Substitutions in a minibinder against NrdH

NrdH is a small redox protein of the thioredoxin fold. The site considered here combines a helix bearing both hydrophobic and basic side chains with a nonpolar patch formed by another helix and nearby loops.

Target sequence: MVVLYTTNCPRCIVLEKKLKQKGIEFEARTDFDVKEMIKKGFASAPLLEVDGEIMAFNEANQWINNN

Starting binder, 81 residues: GEEEEKEEEVELLEEYEDDIIRNIKKQVKKMKKDGVSKKDAKKFAYGNYSEMAEEFKENEKAKKILKKFKKVLIEALEEYS

This is the structural model for those sequences.
């Protein structure tokens, strides 16, 4: 289960297009709780959740490249 | 490789420029209403400018468009400060 937490920021658009180009099935969520993500230690959008594990842009980009 | 991927990213940013600008304004307003700090709103509505600026430091089109997005962000933050 792949979820993209996106604010449609510049890198958000890039990551979403990359997911689509790779054919990875995902759900895009724009209404997520930013304060809860900050509490968990995340600094910026986009965020990618894979099987319950949340990754920031650099790790997410690497995950997509490998899958 | 990497150079080709970066050029595709620049083209995408150019294609979606107006949508990104509108969304920066929308997201800043939403995050202010939700009680997100100004510092954090920058990072979630726009992203890490320093990382992106370094990533595209040799691409003049990318630098120009990222500066444009940042100017929009700064103006939006002034209106909701």
């Amino acid at each position: 289960m792949v979820v993209l937490y996106t604010t449609n920021c510049p890198r958000c658009i890039v990551l979403e297009k990359k997911l689509k180009q790779k054919g990875i099935e995902f759900e895009a969520r724009t209404d997520f709780d930013v304060k809860e993500m900050i509490k968990k230690g995340f600094a910026s959008a986009p965020l990618l959740e894979v099987d319950g594990e949340i990754m920031a842009f650099n790790e997410a980009n690497q995950w997509i490249n490998n899958n | 490789g990497e150079e080709e991927e970066k050029e595709e990213e620049v083209e995408l940013l150019e294609e979606y420029e107006d949508d990104i600008i509108r969304n920066i304004k929308k997201q800043v307003k939403k995050m202010k209403k939700d009680g997100v700090s100004k510092k954090d709103a920058k990072k979630f509505a726009y992203g890490n400018y320093s990382e992106m600026a370094e990533e595209f430091k040799e691409n003049e089109k990318a630098k120009k468009i990222l500066k444009k997005f940042k100017k929009v962000l700064i103006e939006a933050l002034e209106e909701y400060s």

All structures and binding outcomes described here are computed predictions, not measurements. Each round is compared with the reference, the best design so far, and its substitutions are carried forward only if they improve on it.

Round 1 makes the substitution D40N in binder helix 2, where the aspartate rests against target I38. The calculation shows no clear preference, so the reference stands. Asparagine keeps the contact, suggesting that the charge matters little here.

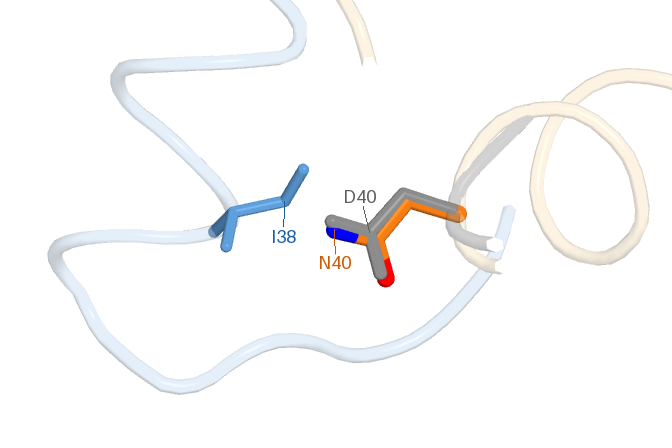
D40N beside target I38, with the old side chain gray, the new one orange and the target blue. The close-ups each come from a single predicted structure, whose polar contacts are dashed; the text follows the consensus of the predictions, so the two can differ.

Round 2 pairs F44W with N48E in helix 2. Binder F44 lies in the nonpolar patch around target V34, I38 and A45, while N48 has no steady partner. The predicted result is a tie. Tryptophan reaches target F42 but gives up a backbone hydrogen bond to target T7, which E48 now bonds instead, so the effects may cancel.

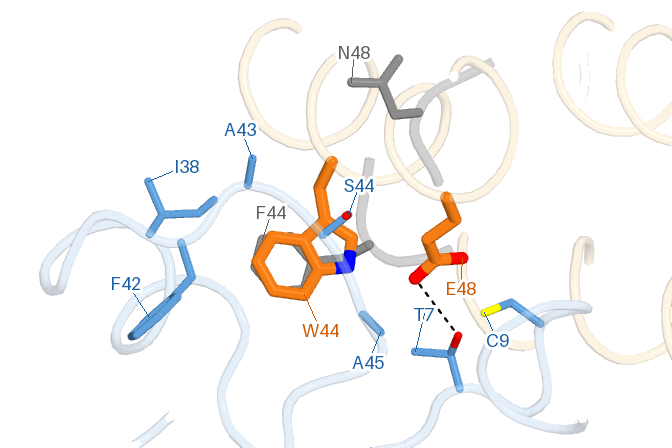
F44W and N48E near target T7, I38 and F42, with the old binder overlaid on the new pose.

Round 3 combines Q27E, K43Q and E55M. The original residues touch target T7, touch S44 and form a salt bridge with R11, respectively. Predicted binding is essentially unchanged. The T7 and S44 contacts persist, while methionine only grazes R11, so that salt bridge seems dispensable in this combination.

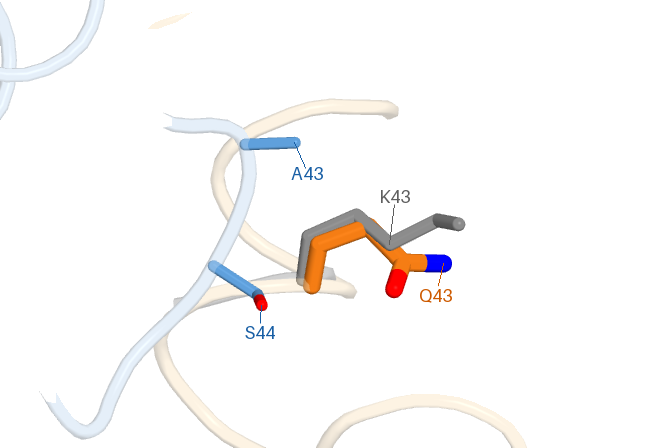
K43Q beside target A43 and S44.

Round 4 tries E9W, F44M and E55H, replacing residues that meet target V14, the nonpolar patch and R11. The calculation strongly disfavors the set. No reliable binding arrangement emerges, so contacts cannot show which substitution is responsible.

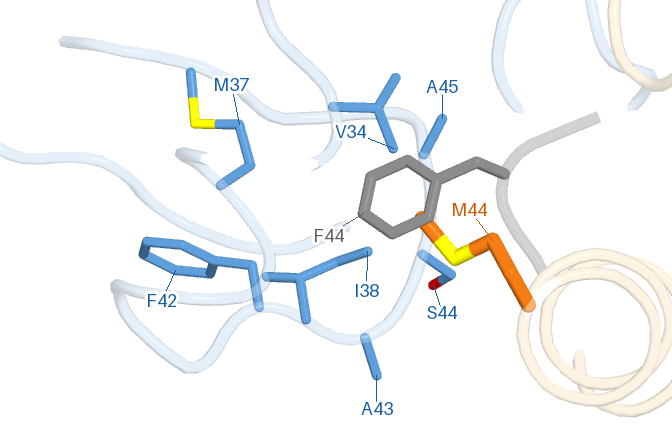
F44M near target V34, I38 and A45, with the variant overlaid on the earlier pose.

Round 5 introduces D34Y and E55D. Binder D34, at the end of helix 1, only brushes target K35, while E55 pairs with R11. A predicted gain makes this the reference. Tyrosine lies against target D33 and K35 and hydrogen bonds to both, and D55 keeps the salt bridge. The ring's greater reach is a plausible cause, though neither substitution is tested alone.

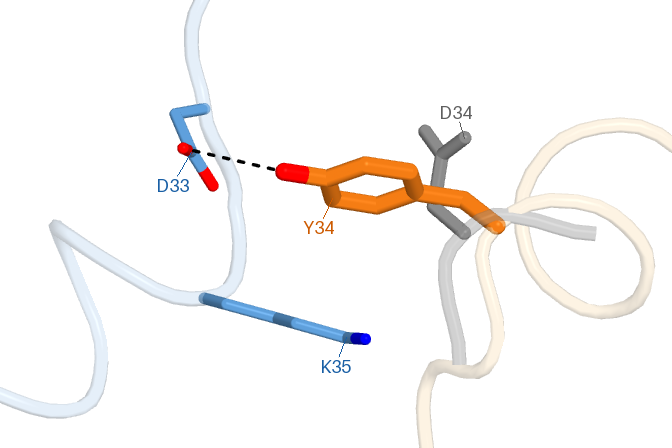
D34Y beside target D33 and K35.

Round 6 brings together F44W, N48E and A62G. Binder F44 occupies the patch, N48 skims target S44 and A45, and A62 makes no steady contact. The result is a predicted loss. E48 hydrogen bonds to target T7 and the A45 backbone, but W44 loses the T7 bond and contact with F32. Since the pair was neutral earlier, flexible glycine may be destabilizing helix 3, although the reference has also changed.

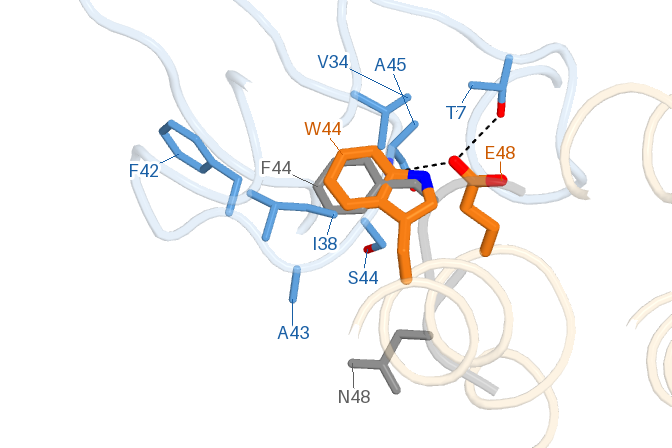
F44W and N48E near target T7, V34 and A45, with the old binder overlaid on the new pose.

Round 7 tests Q27S alone, shortening a helix 1 side chain that touches target T7. It is disfavored by the calculation. Serine hydrogen bonds to the T7 backbone, but farther along the helix binder E5 loses its salt bridge to target K18, and L12 leaves target K17. Those distant losses may outweigh the local bond.

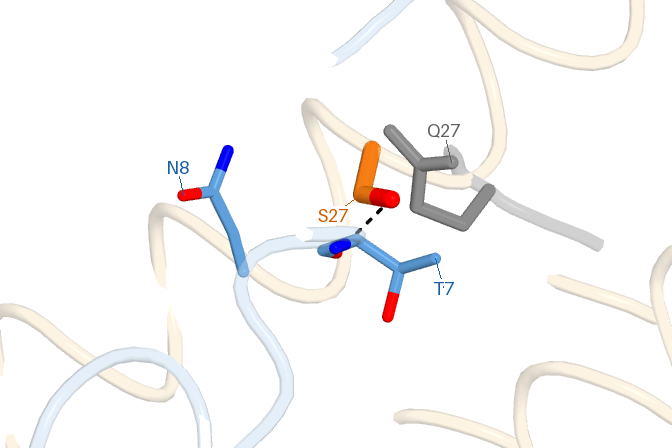
Q27S beside target T7 and N8.

Round 8 makes G47N, where glycine lightly touches target S44 and A45, and E60P, away from the interface. Predicted binding falls. N47 hydrogen bonds to the target A43 backbone, while binder Y16 loses its hold on target K17. Proline, which lacks a backbone amide hydrogen, may disturb helix 3, but its effect is not isolated.

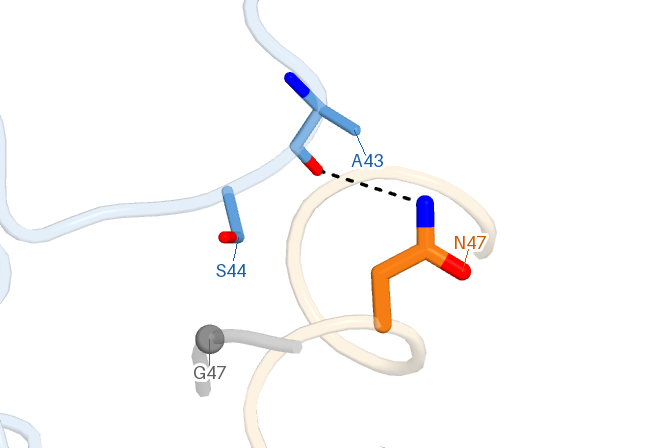
G47N beside target A43 and S44, with the old binder overlaid on the new pose.

Round 9 joins G47N and N48E, both at the fringe of target S44 and A45, with M52A, where methionine leans on R11. The calculation favors the trio, which enters the reference. The binder shifts: N47 bonds to the target A43 backbone, E48 to T7 and the A45 backbone, and A52 settles against P10. The small alanine may let helix 2 seat itself to suit these bonds, although credit belongs to the combination.

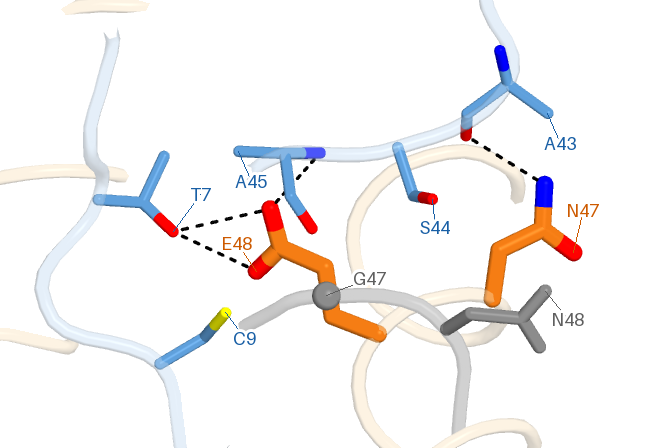
N48E and G47N near target T7, A43 and A45, with the old binder overlaid on the new pose.

Round 10 applies Q27H and A52V to residues touching target T7 and P10. A large predicted loss follows. Histidine stays on T7, valine meets R11 instead of P10, and binder K30 loses target T30 and D31. Either bulkier shape could upset the new seating.

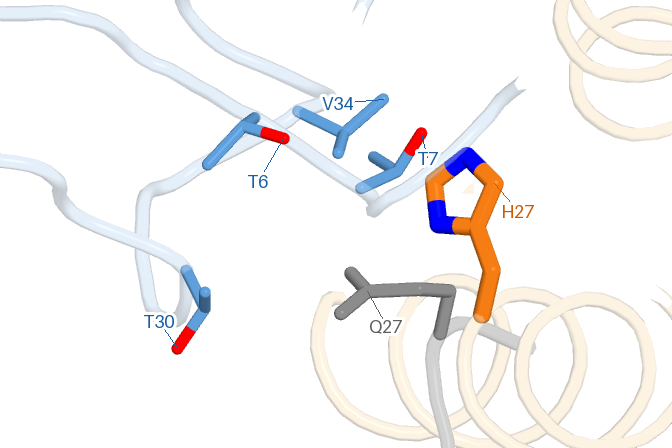
Q27H among target T6, T7, T30 and V34.

Round 11 places E9P and L12I in helix 1, where the original residues contact target V14 and K17. This pair is heavily disfavored by the calculation. Isoleucine keeps K17 and adds I13, whereas proline has no steady partner. Distortion of the helix by proline is a likely, though unproven, explanation.

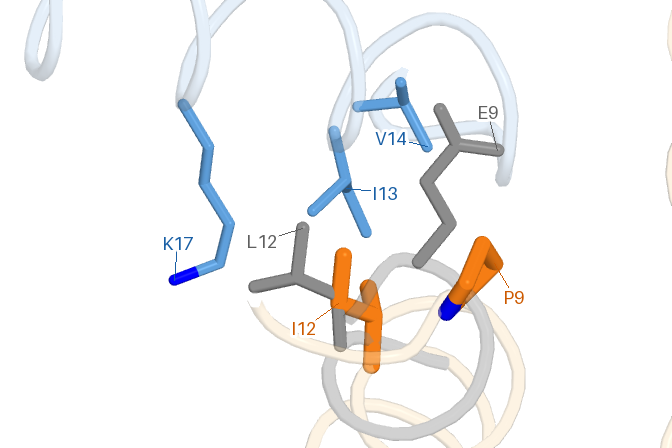
L12I and E9P near target I13, V14 and K17.

Round 12 returns to Q27S, with glutamine still against target T7. This time there is a predicted gain, and serine is kept. It touches T7, and binder N23 gains a hydrogen bond to target N8, although E48 loses its bond to A45. These mixed changes do not fully explain the reversal, but the shift in round 9 may have altered which side chain fits.

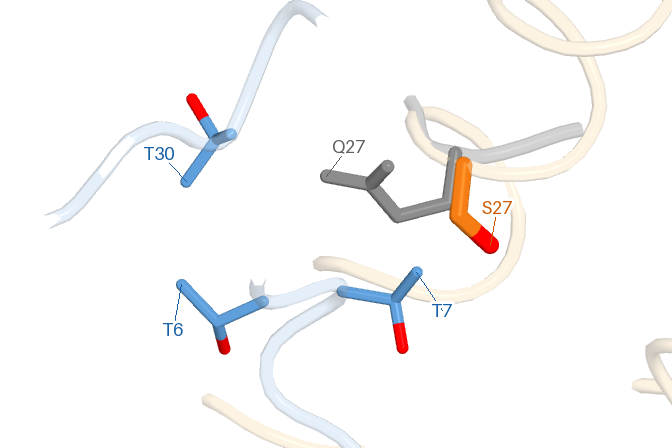
Q27S among target T6, T7 and T30.

Round 13 combines D19T, at a position with no steady partner, and F69Y, where helix 3 meets target P10. The calculation favors the pair, and both are carried forward. T19 reaches target N8, tyrosine stays on P10, and binder E48 recovers its bond to the A45 backbone. A closer fit around these loops may explain the joint effect.

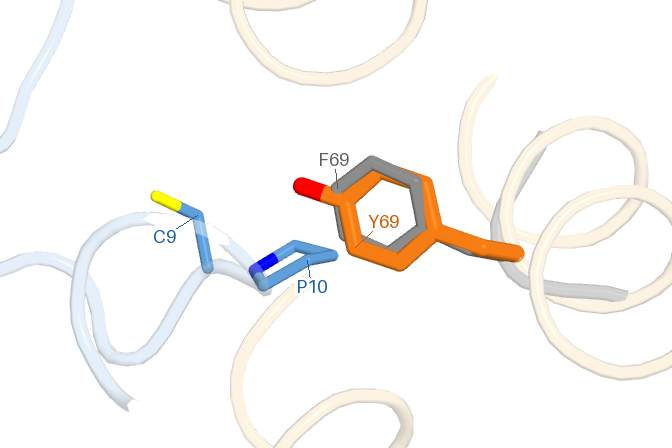
F69Y beside target C9 and P10.

Round 14 tries E8R and E51G. Binder E8 has no steady contact, while E51 forms a salt bridge with target R11 and a hydrogen bond with S44. The outcome is a predicted loss. Arginine finds no partner, and glycine offers only a backbone hydrogen bond to R11. Losing the glutamate's interactions probably contributes.

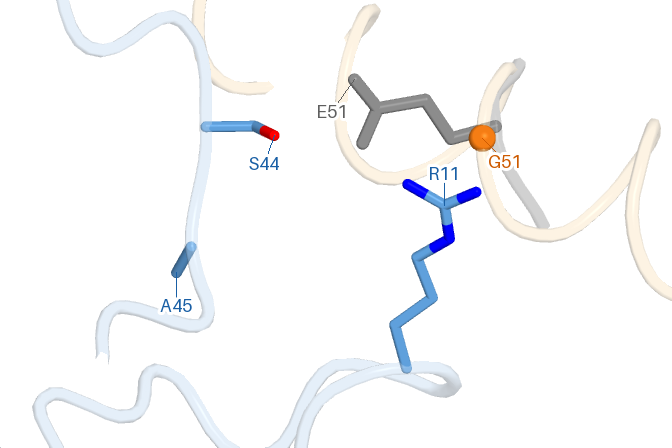
E51G near target R11, S44 and A45.

Round 15 makes Y34D and F44W. Binder Y34 now hydrogen bonds to target D31 and lies against F32 and D33, while F44 remains in the patch. The predicted loss is large. Tryptophan adds target F32 and M37, but aspartate scarcely reaches the surface. Trading a ring for a negative charge near acidic D31 and D33 is a plausible cost, consistent with round 5.

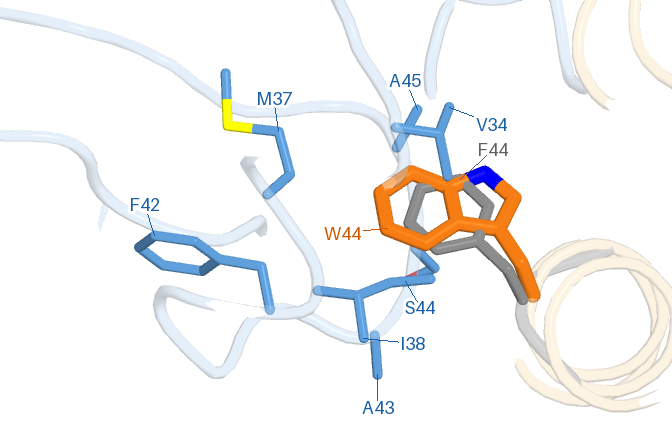
F44W among target V34, M37, I38 and A45.

Round 16 pairs E9I, where glutamate touches target V14, with F44W in the patch. The calculation disfavors the variant. Isoleucine keeps V14 and tryptophan adds target M37, so the contacts offer no clear explanation.

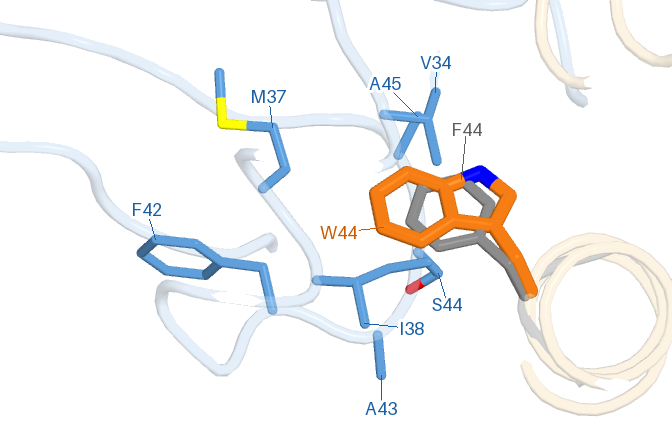
F44W near target M37, I38, F42 and A43.

The best design is the reference from round 13, a large predicted gain over the start. It carries D19T, Q27S, D34Y, G47N, N48E, M52A, E55D and F69Y, and its interface is modelled with confidence.

Final sequence: GEEEEKEEEVELLEEYEDTIIRNIKKSVKKMKKYGVSKKDAKKFAYNEYSEAAEDFKENEKAKKILKKYKKVLIEALEEYS

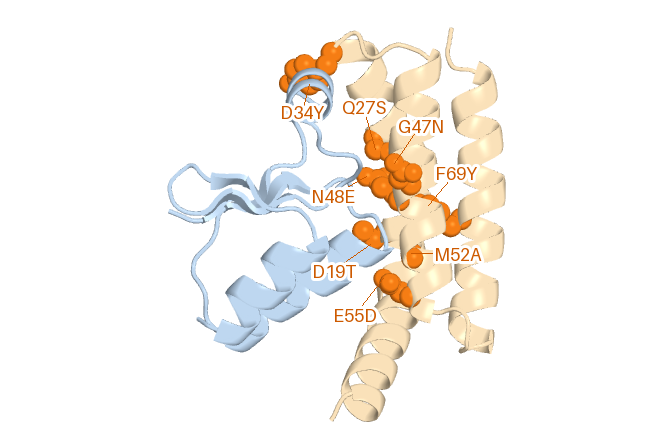
The final complex, with the target pale blue, the binder pale orange and side chains that differ from the start as orange spheres.

The predictions favor a binder that surrounds target P10 with hydrophobic and aromatic side chains, here L13, I20, A52, L66 and Y69. They favor phenylalanine at binder position 44 for the patch around target V34 and I38, and tyrosine at 34 against the target loop from D31 to D33. Polar binder residues complete the fit: N47 and E48 bond to exposed target backbone, T19 and N23 meet target N8, and K30 bonds to target T30. Acidic side chains at 51 and 55 pair with target R11, and another at 5 with K18.

Small side chains at binder positions 27 and 52 suit the final arrangement, though serine at 27 is favored only after the binder shifts. The predictions argue against introducing proline or glycine into the helices, adding bulk at 27 and 52 together, and returning to aspartate at 34, although each was tested only in combination. Tryptophan at 44 can touch more of the target, yet no variant containing it gives a predicted gain.